Q: The target is a late embryogenesis abundant protein with an LEA-2 subgroup domain: MAAIPVNIVVDRHANFDVTFFITNKDGTPLNMVGYTGEAHFKKSYSATASVQVPLVFVNRTSGEIGISMTGAETGVLDRRRYVYDILLESPQGYKTRVIEGIVEVNPGVSS

The starting binder is a nanobody: QLQLVESGGGLVQPGGSLRLSCEASGFSVGISAMGWYRQAPGKQRELVAFINTGGTIYYADSVKGRFTISRDNAKNTVYLQMNSLRPEDTAIYYCAKFSPVDGEDLDIYIPYWGKGTPVTVSS

Where do they meet?

A: The binder's CDR3 loop pairs with a target strand through backbone hydrogen bonds to the target's F21 and T23. Binder residues L47, F50, F98 and Y109 gather around that F21, while L106, I108 and I110 cover a hydrophobic patch that includes the target's F20 and I22. CDR2 lies near the target loop bearing K25 and D26. Numbering is sequential along each chain, with no antibody scheme. Every structure and effect here comes from a computer prediction, with nothing measured in a lab.

Q: What does L106→D do in the binder's CDR3?

A: It is a predicted loss. Leucine rests against the target's I22 and L30, whereas aspartate leaves both and makes a backbone hydrogen bond to target T23. The binder's G103 also loses its bond to target K25. New framework contacts with the target's S62 and E64 apparently cannot compensate.

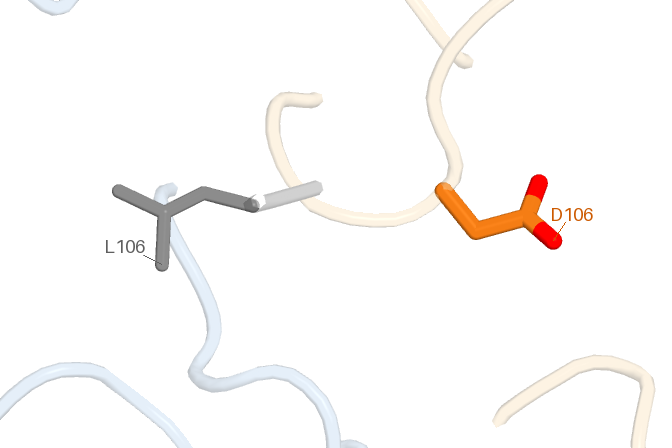
L106→D, with the old binder laid onto the new pose, the old side chain gray and the new one orange; target residues, blue in close-ups, are too distant to appear here. Dashes in these pictures mark polar contacts in a single prediction; some don't hold up in repeat predictions, and the text doesn't count them.

Q: And F98→Y, in the same loop?

A: This replacement is predicted to be tolerated, with no clear change. Either ring lies against the target's F21, so the hydroxyl seems to add little. The binder keeps F98.

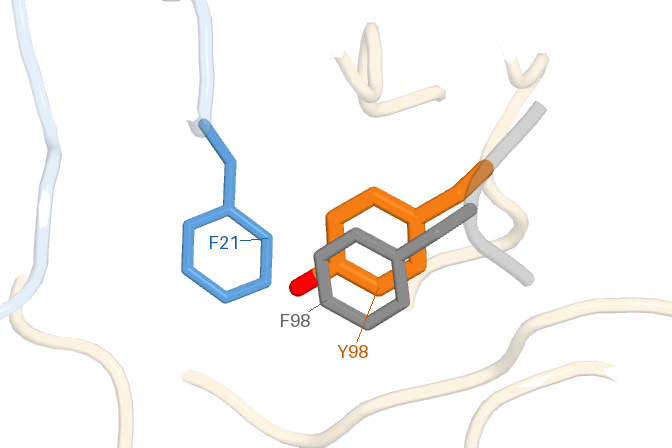
F98→Y beside the target's F21.

Q: What about F98→K together with I108→F?

A: The pair is predicted to be very damaging. Originally, F98 touches the target's F21, and I108 sits among its I4, F20, I22 and I99. The mutant cannot be placed reliably on the target. Putting a charge beside an aromatic ring or crowding the hydrophobic patch could be responsible, but the two effects cannot be separated.

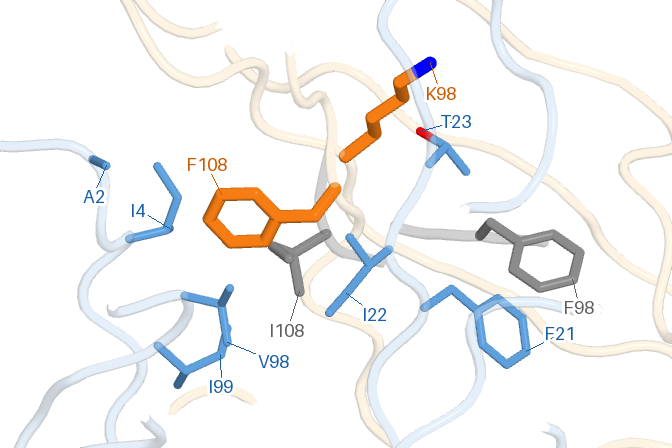
I108→F and F98→K, with target residues including I4, F21, I22 and I99.

Q: How does G103→D fare in CDR3?

A: It is predicted to diminish binding. The backbone hydrogen bond to the target's K25 survives, and the binder's I108 even adds a contact with target V98, so the contacts do not explain the loss. The loop may need glycine's flexibility.

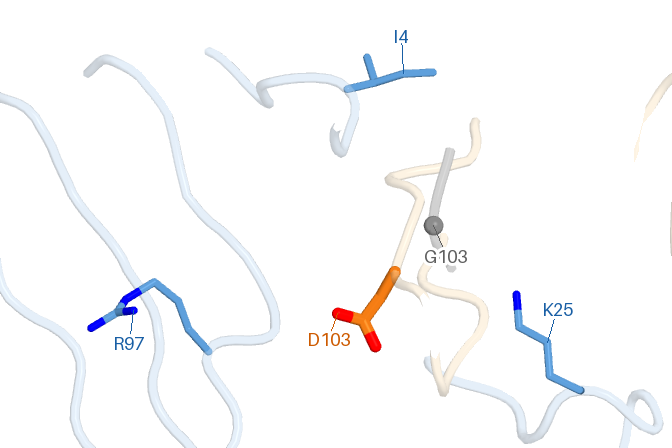
G103→D with the target's I4, K25 and R97.

Q: What happens with T56→N in CDR2?

A: That brings a predicted gain. Threonine only grazes the target's D26 and G27, while asparagine settles against D26. Its longer polar side chain may reach this loop more easily. The mutant becomes the best design so far.

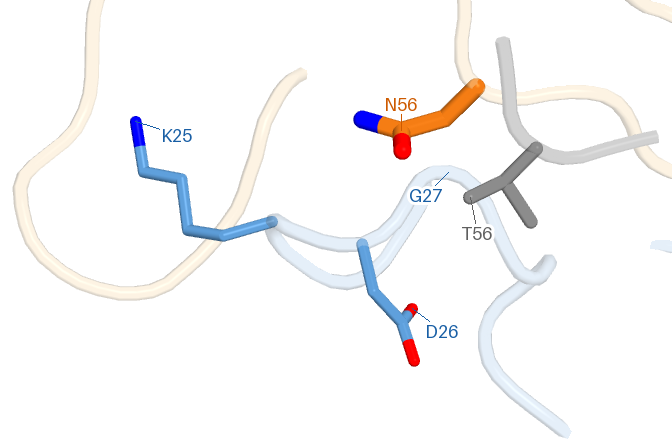
T56→N beside the target's K25, D26 and G27.

Q: Suppose that design takes G54→R in CDR2 and D102→E in CDR3?

A: Together they are predicted to boost binding, and both are carried forward. Glycine has no lasting target contact, but arginine hydrogen-bonds to the backbone of target K25, despite the nearby positive charge. Position 102 goes from brushing target I4 to brushing K25. The new bond is a plausible cause, though neither replacement can be credited alone.

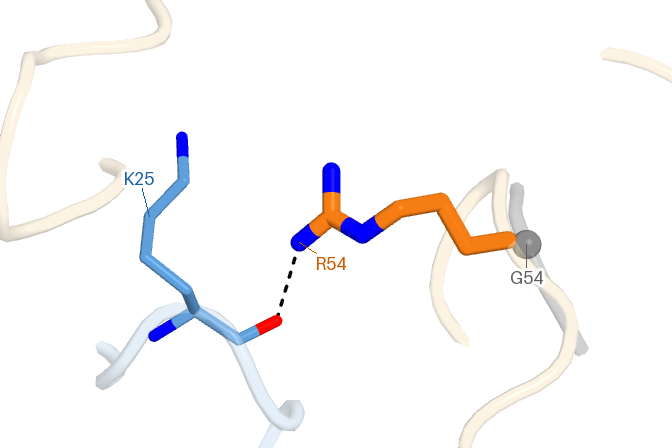
G54→R beside the target's K25.

Q: What does L106→D do in this background?

A: It gives a large predicted loss against the best design so far. Leucine here touches the target's M1, I22 and L30, while aspartate finds no stable partner. The binder's N56 gains a hydrogen bond to target K25, but G103 loses one. Both mutants at 106 suggest that a carboxylate is a poor match for this hydrophobic surface.

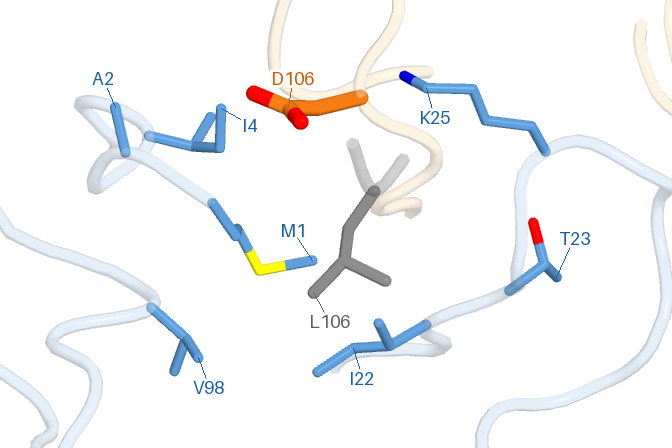
L106→D with target residues including M1, I22, T23 and K25.

Q: How about V101→N in CDR3?

A: It is predicted to be advantageous and joins the best design so far. Valine contacts the target's I4 and V6, and asparagine keeps only V6. Meanwhile, the binder's N52 gains a hydrogen bond to the backbone of target K25. The benefit may therefore be indirect, through the way the loops settle.

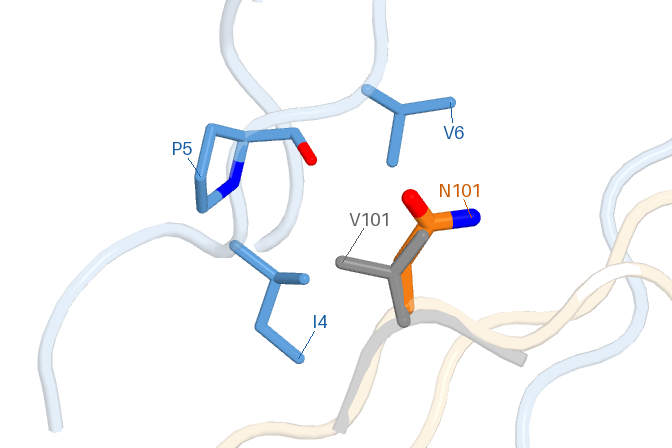
V101→N with the target's I4, P5 and V6.

Q: What is the effect of F98→T?

A: It is predicted to be very harmful. Phenylalanine reaches the target's F21, while threonine makes no consistent contact. Since tyrosine is tolerated, this position probably needs a large aromatic side chain to span the gap.

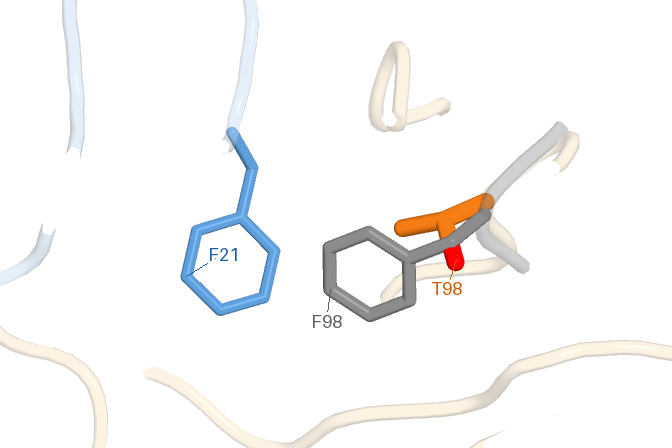
F98→T with the target's F21.

Q: And I110→N, further along CDR3?

A: A large loss is predicted. Isoleucine nestles against the target's V6, V18 and F20, and with asparagine the binder has no dependable placement. An amide would probably give up water here without finding good hydrogen-bond partners.

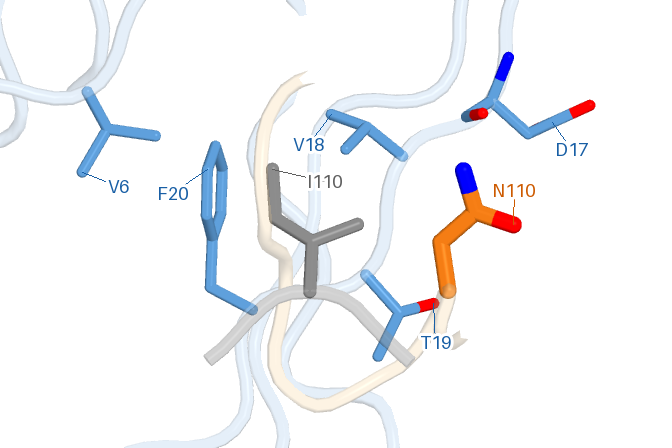
I110→N, laid onto the earlier design's pose, with target residues including V6, V18 and F20.

Q: What comes of F50→V in CDR2?

A: It is predicted to diminish binding sharply. Valine still touches the target's F21, as phenylalanine does. However, the binder's Q44 and N52 lose hydrogen bonds to the target backbone at V58 and K25, and its N56 leaves target D26. The larger ring may hold the binder at an angle that supports those contacts.

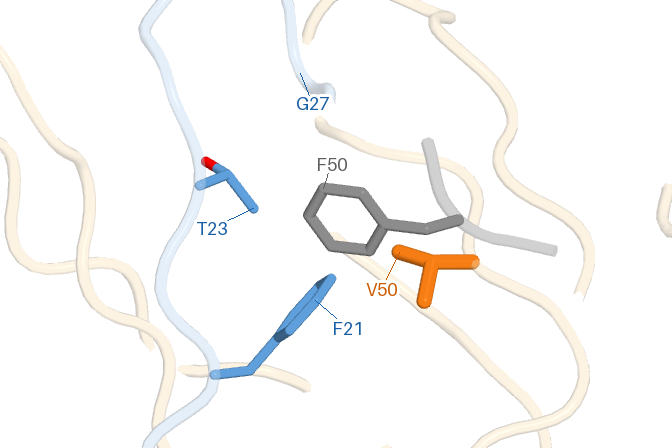
F50→V with the target's F21, T23 and G27.

Q: Where does I108→V leave the design?

A: About level, as the replacement is predicted to be harmless. Valine retains isoleucine's contacts with the target's I4, V6, F20, I22 and I99, so a slightly smaller branched side chain seems sufficient. The best design so far keeps I108.

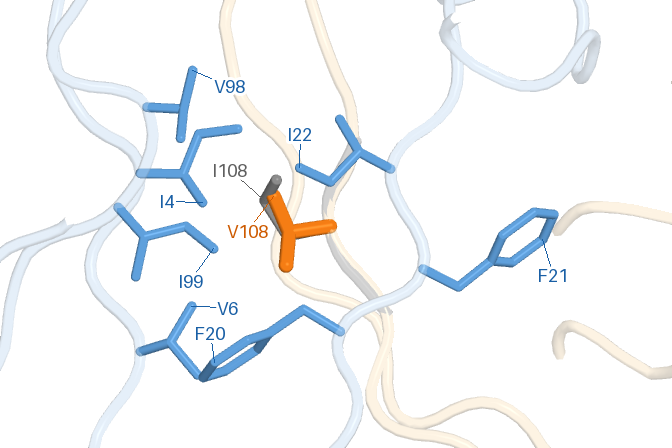
I108→V among target residues including I4, V6, F20, I22 and I99.

Q: What about I110→T?

A: This mutant is predicted to be severely damaging to the interface. Isoleucine's packing with the target's V6, V18 and F20 gives way to a complex too uncertain to interpret. Threonine is also branched, but smaller and polar. Together with the asparagine mutant, it points to a need for hydrophobic bulk.

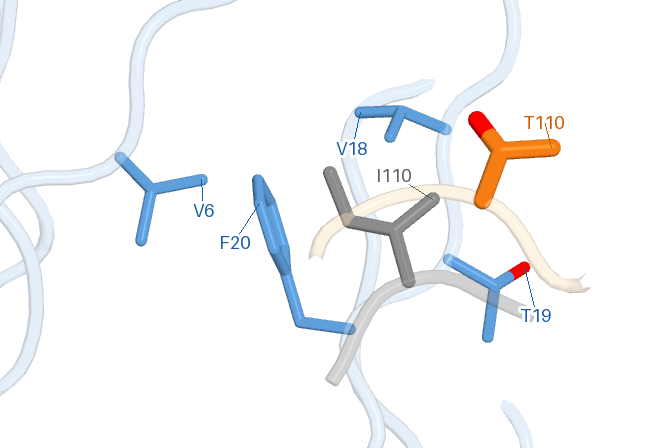
I110→T, laid onto the earlier design's pose, with the target's V6, V18, T19 and F20.

Q: How does N52→P in CDR2 combine with D107→K in CDR3?

A: The result is a large predicted loss. Proline drops asparagine's hydrogen bond to the backbone of target K25. Lysine keeps the backbone pairing with target T23, but loses aspartate's packing and salt bridge with K25. The binder's R54 and Q44 lose hydrogen bonds too. Charge reversal near K25 and a stiffened CDR2 are both plausible causes, and this mutant cannot distinguish them.

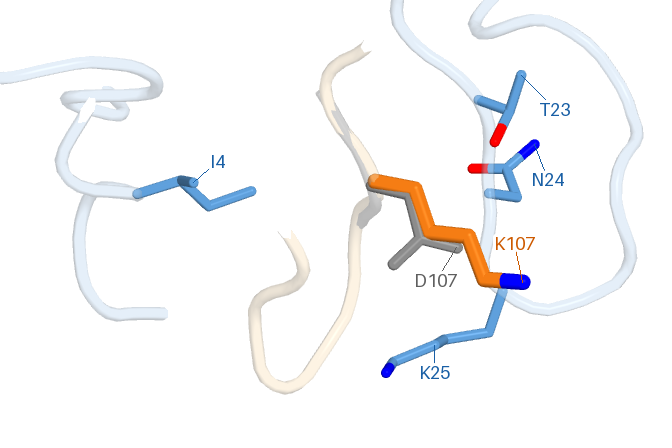
D107→K with the target's I4, T23, N24 and K25.

Q: What does N101→I do?

A: It is predicted to be harmful. Isoleucine touches the target's I4 as well as V6, much as valine does. Yet the binder's N52 loses its bond to target K25, and I108 and I110 lose the target's V6 and V18, respectively. A branched hydrophobic residue here seems to gain local contact at its neighbours' expense, and N101 stays.

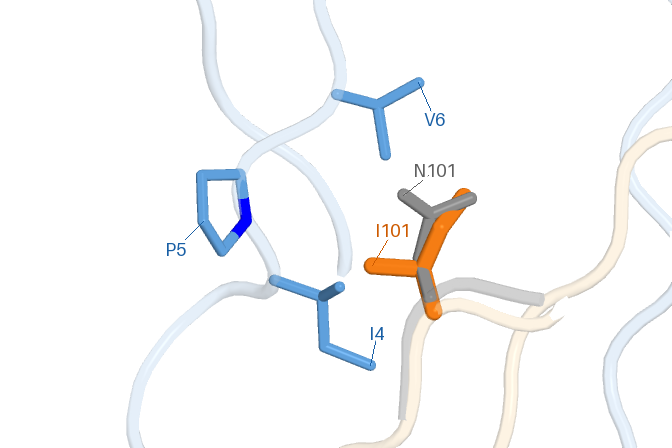
N101→I with the target's I4, P5 and V6.

Q: And Y109→T, in the stretch that pairs with the target strand?

A: Binding is predicted to diminish greatly. Threonine preserves the backbone hydrogen bond with the target's F21, but loses tyrosine's packing against F21 and T23. A new contact between the binder's L106 and target N24 does not make up for it. Strand pairing alone appears insufficient at this position.

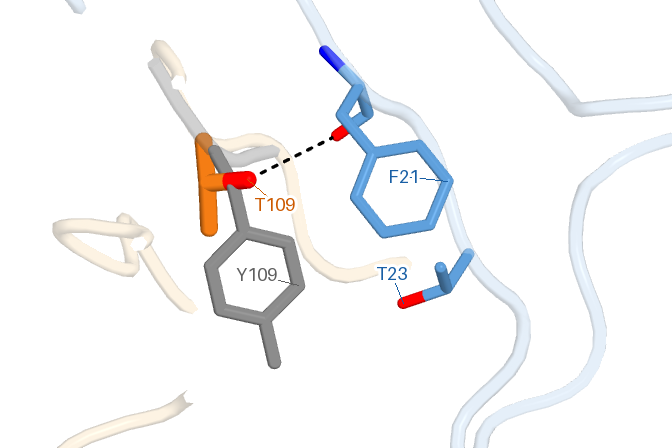
Y109→T beside the target's F21 and T23.

Q: How does the I108→W mutant fare?

A: It shows a large predicted loss. Tryptophan keeps the target's V6, I22 and I99, but trades I4 and F20 for A3 and V98. The binder's D105 also leaves target M1, while F50 picks up target T23. The bulky ring probably cannot sit where isoleucine and valine fit, which would also be consistent with the double mutant containing I108→F.

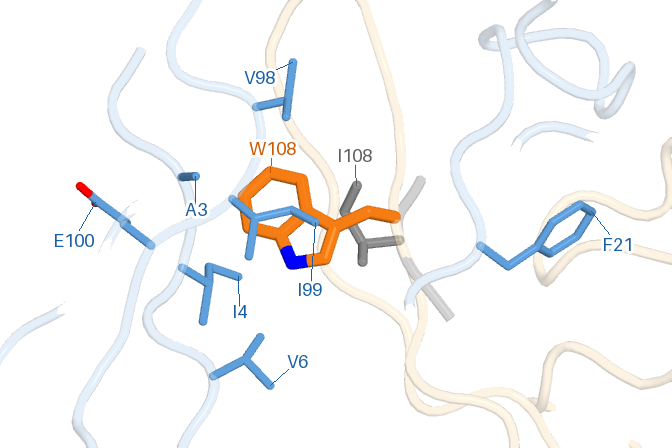
I108→W among target residues including A3, I4, V6, V98 and I99.

Q: What happens with Y109→H?

A: It is predicted to be damaging, though less so than threonine. Histidine keeps the backbone bond and the packing with the target's F21 and T23, and adds a hydrogen bond to T23, while the binder's I110 loses target V18. A smaller, more polar ring seems to replace tyrosine only in part.

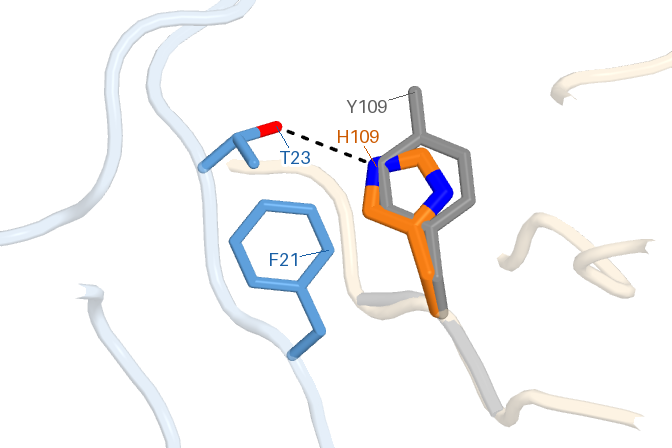
Y109→H beside the target's F21 and T23.

Q: Which design comes out best overall?

A: The one carrying G54→R, T56→N, V101→N and D102→E, a large predicted gain over the start with a confidently modelled interface: QLQLVESGGGLVQPGGSLRLSCEASGFSVGISAMGWYRQAPGKQRELVAFINTRGNIYYADSVKGRFTISRDNAKNTVYLQMNSLRPEDTAIYYCAKFSPNEGEDLDIYIPYWGKGTPVTVSS

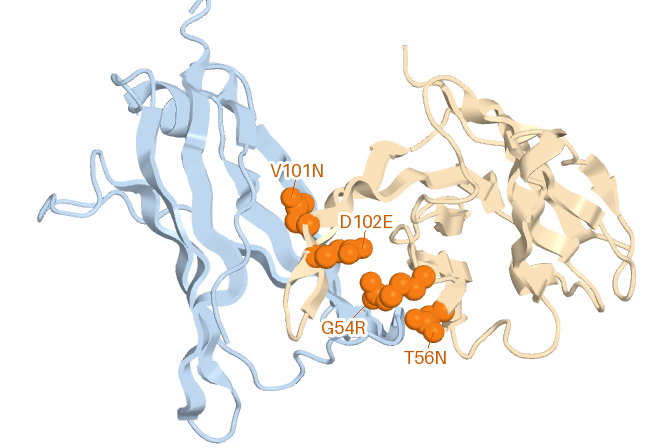
The whole final complex, with the target pale blue, the binder pale orange and the side chains that differ from the start as orange spheres.

Q: What does this target want from a binder?

A: The predictions favor a CDR3 that pairs with the target strand at F21 and T23 and covers the hydrophobic side chains around it. On the binder, that means leucine at 106, isoleucine or valine at 108 and isoleucine at 110. Around the target's F21, they favor aromatic binder residues: phenylalanine at 50, phenylalanine or tyrosine at 98, and tyrosine at 109.

At the target's K25 and D26, the preference is for polar partners. The binder's N52 and R54 bond to the backbone, N56 rests against the loop and D107 supplies a salt bridge, although the replacements at 52, 54 and 107 are judged only in pairs. Asparagine at 101 and glycine at 103 are also preferred, possibly for loop shape.

The predictions argue against aspartate at 106, a bulky ring at 108, small polar residues at 110, and shrinking the binder's aromatic side chains at 50, 98 or 109.